# Reshaping a minibinder against a Sulfurimonas transporter

The target is a transporter protein from the bacterium Sulfurimonas, and the sequence used here may be just one of its domains.

Target sequence: MSDFIATIIDIQSVQSLHLVKLTFQGHNLSMISLELSDEVEVGADVKLCVKPSNVTLTKECTEEISISNQLPSQISSIEFGEILTSVKLDFFDYQFETLMTTHKAKQMNLQEGDEIIALINESDLSISSVL

The binding site spans several strands and their adjoining loops, mixing hydrophobic side chains with polar and acidic ones. A 94-residue minibinder lays two helices across it.

Starting binder sequence: NLMTEEELKAYRRRYAKVQVGHVEVTEKYGLKVPREAMKLLRQINKTKEVVWKILKIRKEGGGQEEKLRELEEEFKERLQEAEQTLQDIIEKNQ

All structures and changes in binding described here are predictions, not measurements.

In helix 1 of the starting binder, Lys9 forms a salt bridge with target Glu41, Gln19 hydrogen-bonds to target Thr7 and Thr23, and Val20 and Val23 rest against target Ile9 and Gly26, respectively. In helix 2, Leu41 and Asn45 both meet target Gln25, while Trp52 lies against target Ile5 and Leu131 and hydrogen-bonds to target Asp45. Every swap below is in the binder, and each mutant is built from, and compared with, the best design so far.

## The target-facing sides of the two helices

Val23Met is predicted to bind worse than the starting design. The valine sits against target Gly26, a loop residue with no side chain, where the binder can come close to the backbone. Methionine is longer and more flexible, so it may fit this spot less neatly. That is an inference from the old contact, since the mutant cannot be placed reliably on the target.

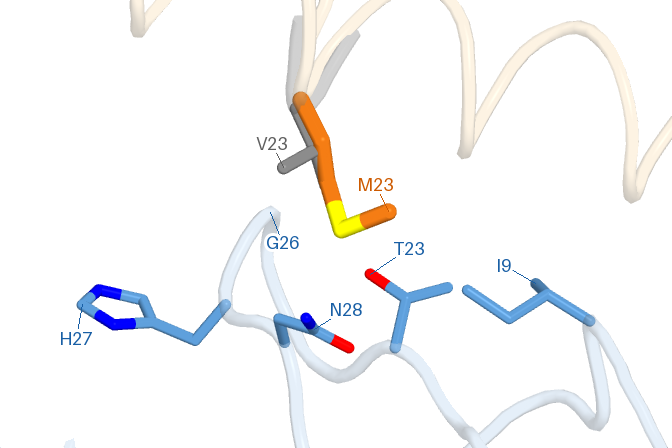
Val23Met is shown with the old side chain in gray, the new one in orange, and target Ile9, Thr23, Gly26, His27 and Asn28 in blue. Throughout, dashed lines are the polar contacts of just the one model drawn; some don't hold up in repeat predictions, and the text doesn't count them.

Ala16Asn+Val20Phe is expected to be a much weaker binder. Binder Ala16 lightly contacts target Thr7, Ile8, Ile9, Val42 and Gly43, and Val20, a helical turn away, makes a hydrophobic contact with target Ile9. Both swaps add bulk, which could hold helix 1 off the strands. The modelled complex is uncertain, and neither swap can be blamed individually.

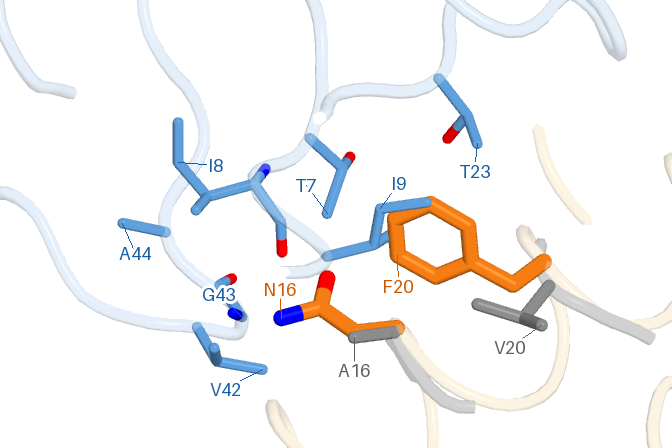
Ala16Asn+Val20Phe is laid onto the earlier design's pose, near target Thr7, Ile8, Ile9, Val42 and Gly43.

The calculation strongly disfavors Lys9Glu+Glu27Ser. Binder Lys9 pairs with target Glu41, so a glutamate here would replace attraction with repulsion. Binder Glu27 only grazes target Asn28. The charge reversal is the more obvious suspect, but the swaps come together and yield no dependable structure to check.

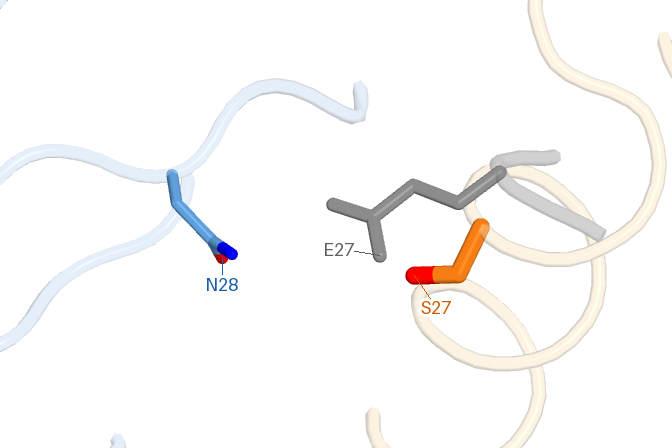
The Glu27Ser swap is overlaid on the earlier design's pose beside target Asn28.

Leu41Tyr is predicted to impair binding. On helix 2, the leucine leans on target Gln25, a reminder that a polar side chain also offers carbon atoms to pack against. A long, rigid tyrosine may be harder to accommodate beside this loop, though its position is unresolved.

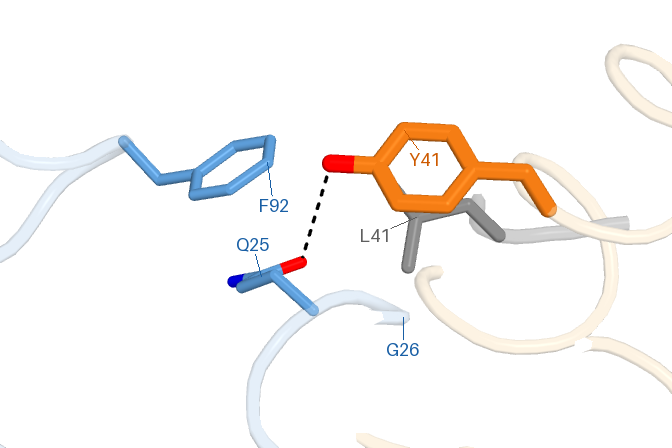
Leu41Tyr is shown with target Gln25, Gly26 and Phe92.

Arg12Gln+Ala16Tyr is predicted to bind much worse. Binder Arg12 loosely contacts target Gly43, Ala44, Asp45 and Leu131, so glutamine removes a positive charge near an acid. Tyrosine puts a large ring where Ala16 has only a methyl group. No trustworthy arrangement emerges. Both mutants that enlarge Ala16 fare badly, which suggests limited room, although each also carries another swap.

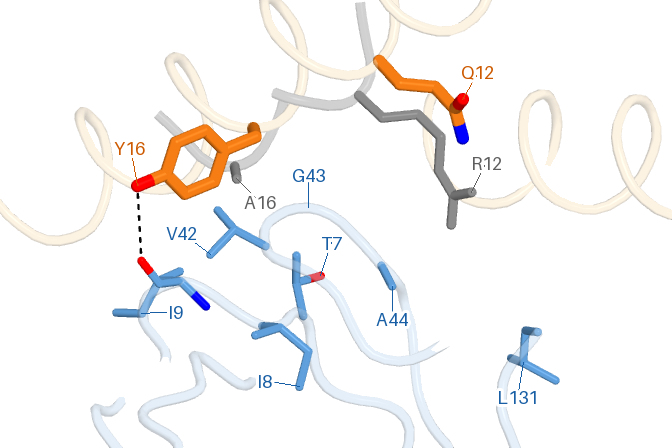
Arg12Gln+Ala16Tyr is shown among target Thr7, Ile9, Val42, Gly43, Ala44 and Leu131.

## Around target Asp45 and Leu131, and behind the contact face

Leu55His is strongly disfavored by the calculation, so the starting design remains the best design so far. Binder Leu55 brushes target Leu131, which also touches binder Trp52. A polar histidine might disturb this small hydrophobic cluster, but the mutant's placement is too uncertain to confirm it.

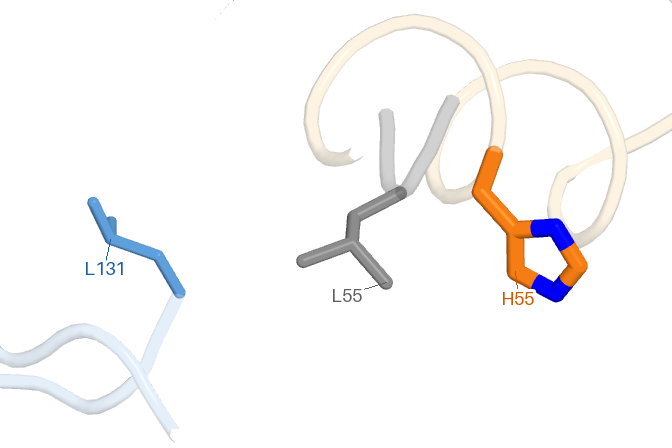
Leu55His is superimposed on the earlier design's pose next to target Leu131.

Val51Thr is predicted to bind much better and becomes the best design so far. The valine, on helix 2, has no lasting contact with the target, whereas threonine just reaches target Asp45. The clearer changes are on helix 1. Binder Arg12 gains a salt bridge with target Glu41 and packs against target Ala44, and binder Tyr15 gains a hydrogen bond to target Thr7.

Threonine has nearly the shape of valine, with a hydroxyl in place of one methyl group. That may suit the neighborhood of an aspartate and let both helices settle differently. A swap can thus alter contacts well beyond its own.

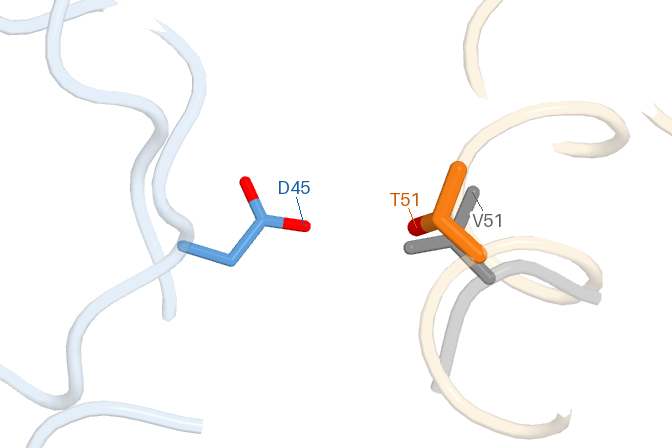
Val51Thr is shown beside target Asp45.

Lys48Leu, made on the design carrying Thr51, is expected to be a far weaker binder and is dropped. Binder Lys48 lies at the edge of contact with target Ile5, Thr7 and Asp45. Leucine offers neither a positive charge nor a side-chain hydrogen-bond donor, and both could be useful beside an acid and a hydroxyl. Without a reliable model of the mutant, this explanation is tentative.

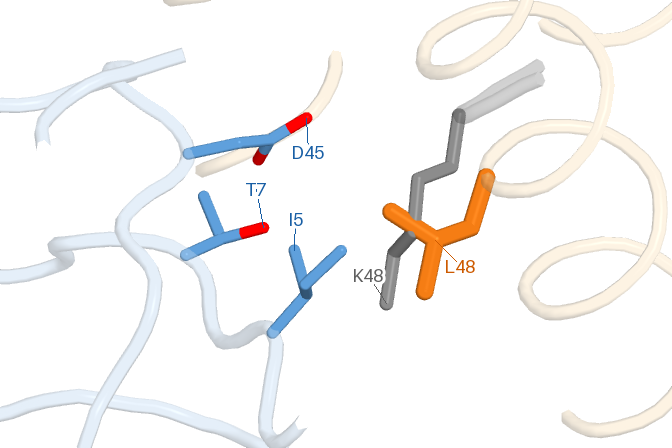
Lys48Leu is shown with target Ile5, Thr7 and Asp45.

Lys17Ala is predicted to improve binding and joins Val51Thr in the best design so far. Neither lysine nor alanine at this helix 1 position keeps a contact with the target, so the contacts do not explain the gain. Alanine favors helices, and it may also relieve repulsion from the binder's nearby Arg13 and Arg14.

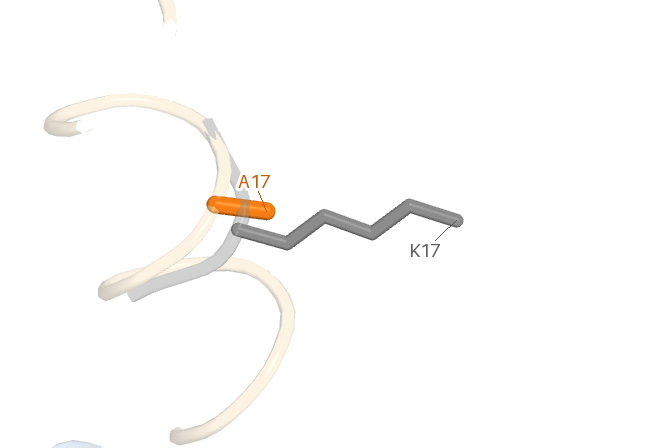
Lys17Ala is shown with no target residue close enough to draw.

Lys48Leu, now tried with Ala17 in place, is again predicted to bind much worse. In this background the lysine rests directly against target Asp45, and the leucine mutant again finds no well-defined position. The same result in two backgrounds strengthens the inference that this acidic spot prefers a long, positive side chain to a branched hydrophobic one. Lys48 stays.

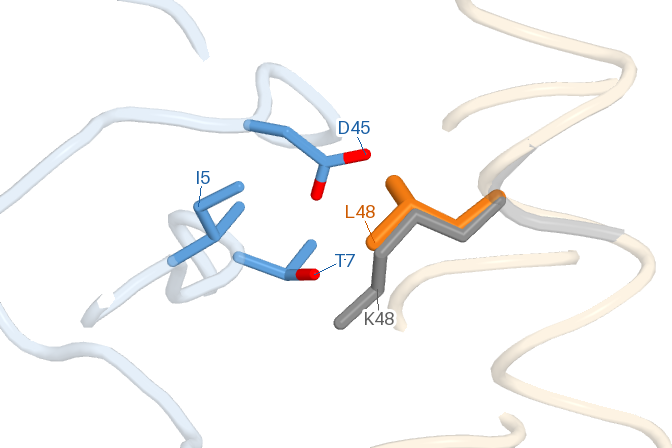
Lys48Leu is laid onto the earlier design's pose, near target Ile5, Thr7 and Asp45.

## Along the target's loops and neighboring strands

Glu27Asp is disfavored by the calculation and is not kept. Binder Glu27 skims target Gly26, His27 and Asn28, while aspartate holds no consistent contact. The charge is unchanged and the side chain is one carbon shorter, so lost reach is a plausible cause. Aspartate's poorer fit in helices could also contribute.

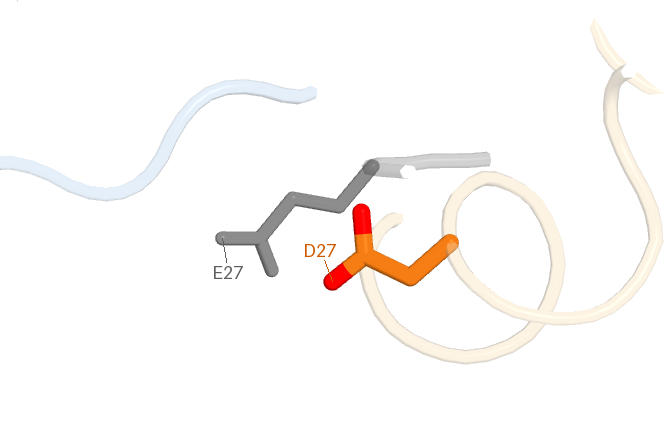
Glu27Asp is shown with the old binder laid onto the new pose and no target residue near enough to draw.

Tyr15Leu is predicted to leave binding about the same, so tyrosine is retained. Binder Tyr15 hydrogen-bonds to target Thr7 and Asp45 and lies against both, as well as target Gly43. Leucine keeps none of this, and binder Gln19 also loses its hydrogen bond to target Thr23.

Other contacts appear, however. Binder Lys9 packs against target Glu41, binder Arg12 forms a salt bridge with target Asp45, and binder Lys48 hydrogen-bonds to target Thr7. These gains may offset the losses: a well-connected residue can be replaceable when its neighbors take over its partners.

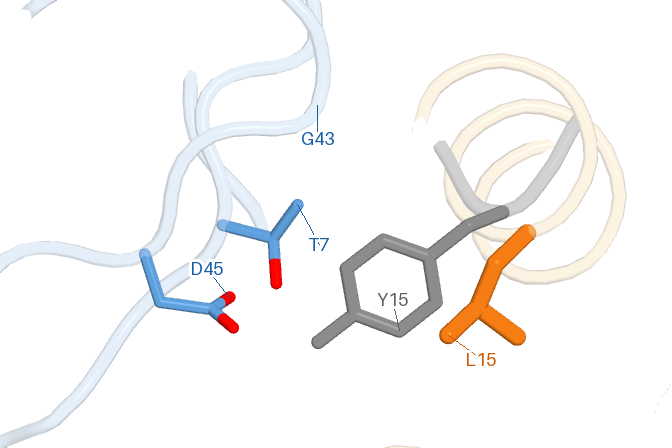
Tyr15Leu is shown with target Thr7, Gly43 and Asp45.

Arg13Tyr is expected to be a weaker binder and is set aside. The arginine, on helix 1, has only a glancing contact with target Val42, whereas tyrosine sits firmly against it. That closer contact does not explain the loss. One possibility is that a positive charge near the loop bearing target Glu41 is worth more than the added packing.

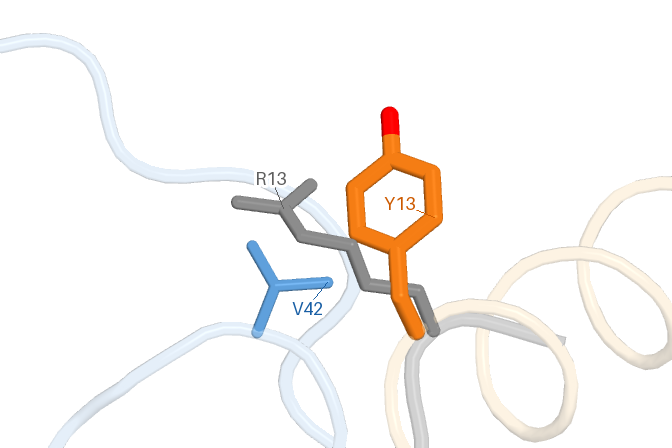
Arg13Tyr is shown next to target Val42.

Asn45Gln is predicted to impair binding greatly, and the asparagine stays. In the best design so far, binder Asn45 touches target Gln25 only lightly, and glutamine does the same, so the contacts leave this large effect unexplained. Both side chains end in an amide, which suggests that its exact placement or the extra length matters.

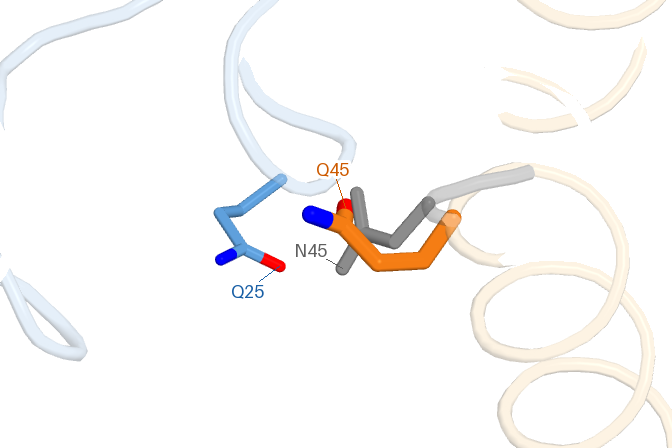
Asn45Gln is shown beside target Gln25.

Tyr15His+Glu27Gln is favored by the calculation, and both swaps enter the best design so far. Histidine gives up the tyrosine's contacts with target Thr7, Gly43 and Asp45. Glutamine remains just in touch with target Asn28, but no longer with target Gly26 or His27. Elsewhere, binder Lys9 gains packing against target Glu41, and binder Arg12 gains a salt bridge with target Asp45.

Both gains also appear with Tyr15Leu, suggesting that removing the tyrosine gives Arg12 access to the aspartate. Since that mutant is neutral overall, these contacts may not be the whole explanation. Gln27 keeps glutamate's length while shedding a negative charge, which could help against an acidic target, but the credit belongs to the pair.

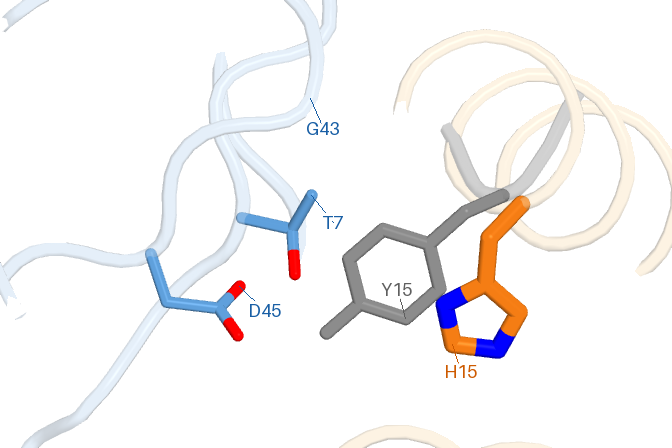
The Tyr15His swap is shown with target Thr7, Gly43 and Asp45.

## The ends of helix 1

Leu31Phe is predicted to bind about as well as the best design so far and is not carried forward. At this far end of helix 1, neither side chain makes a persistent contact with the target. The larger ring apparently finds no target surface to cover.

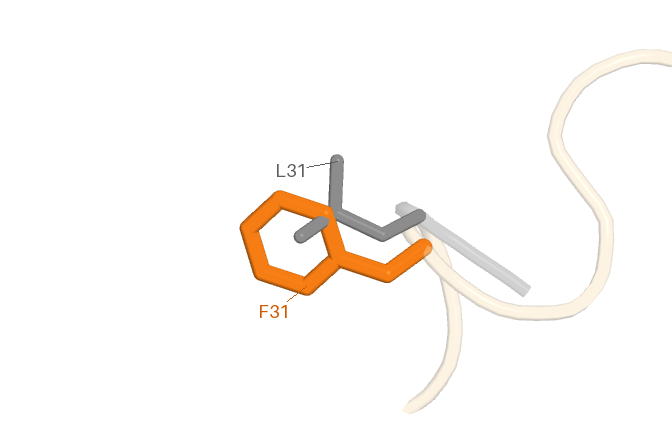
Leu31Phe is shown with no target residue within drawing range.

Glu5Lys is neither favored nor disfavored by the calculation, so glutamate remains. The position lies near the start of helix 1, and neither residue engages the target steadily. Even a full charge reversal makes little difference here, suggesting that positive charge helps only where it is suitably placed.

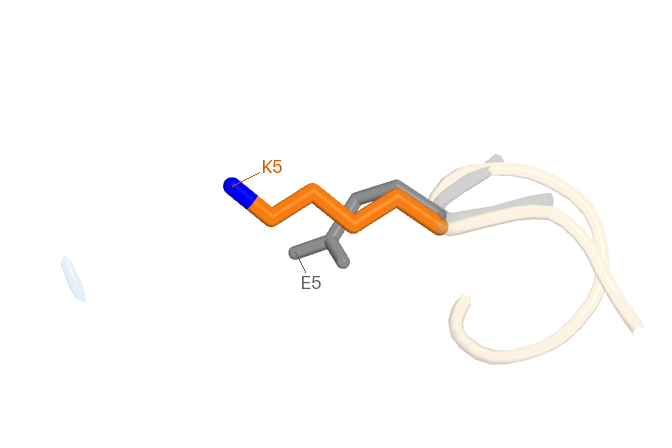
Glu5Lys is shown without target residues, as none is close enough to draw.

## The interface as a whole

The best design overall is Tyr15His+Lys17Ala+Glu27Gln+Val51Thr. It is predicted to bind much better than the starting design, and its interface is modelled with confidence.

Final binder sequence: NLMTEEELKAYRRRHAAVQVGHVEVTQKYGLKVPREAMKLLRQINKTKEVTWKILKIRKEGGGQEEKLRELEEEFKERLQEAEQTLQDIIEKNQ

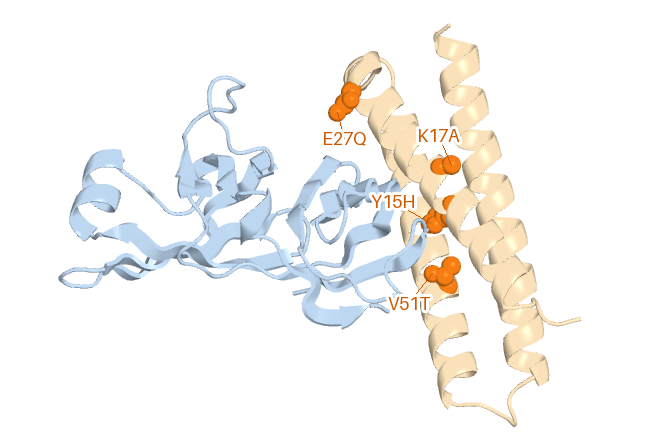
The final complex is shown with the target in pale blue, the binder in pale orange, and the side chains changed by Tyr15His+Lys17Ala+Glu27Gln+Val51Thr as orange spheres.

The predictions favor a binder that meets the target's acids with positive side chains. Binder Lys9 pairs with target Glu41, and binder Arg12 pairs with target Asp45 while hydrogen-bonding to the backbone of target Gly43. Arginine is preferred to tyrosine at binder position 13, against target Val42, and lysine to leucine at position 48. Amides serve the neutral polar residues, with binder Gln19 hydrogen-bonding to target Thr7 and Thr23, and binder Asn45 to target Gln25.

Packing comes from aliphatic side chains: binder Val20 on target Ile9, Val23 on target Gly26, and Leu41 on target Gln25. Binder Trp52 covers target Ile5, Asp45 and Leu131 and hydrogen-bonds to the aspartate. Neither Trp52 nor Gln19 is swapped, so their importance rests on the modelled contacts alone.

The favored changes all lie outside these main contacts: threonine at binder position 51, alanine at 17, and histidine at 15 together with glutamine at 27. The predictions argue against larger side chains at binder positions 23, 41 and 45, a shorter acid at 27, and histidine in place of Leu55. With less certainty, because the swaps come in pairs, they also discourage bulk at 16 and 20 and the loss of positive charge at 9 and 12.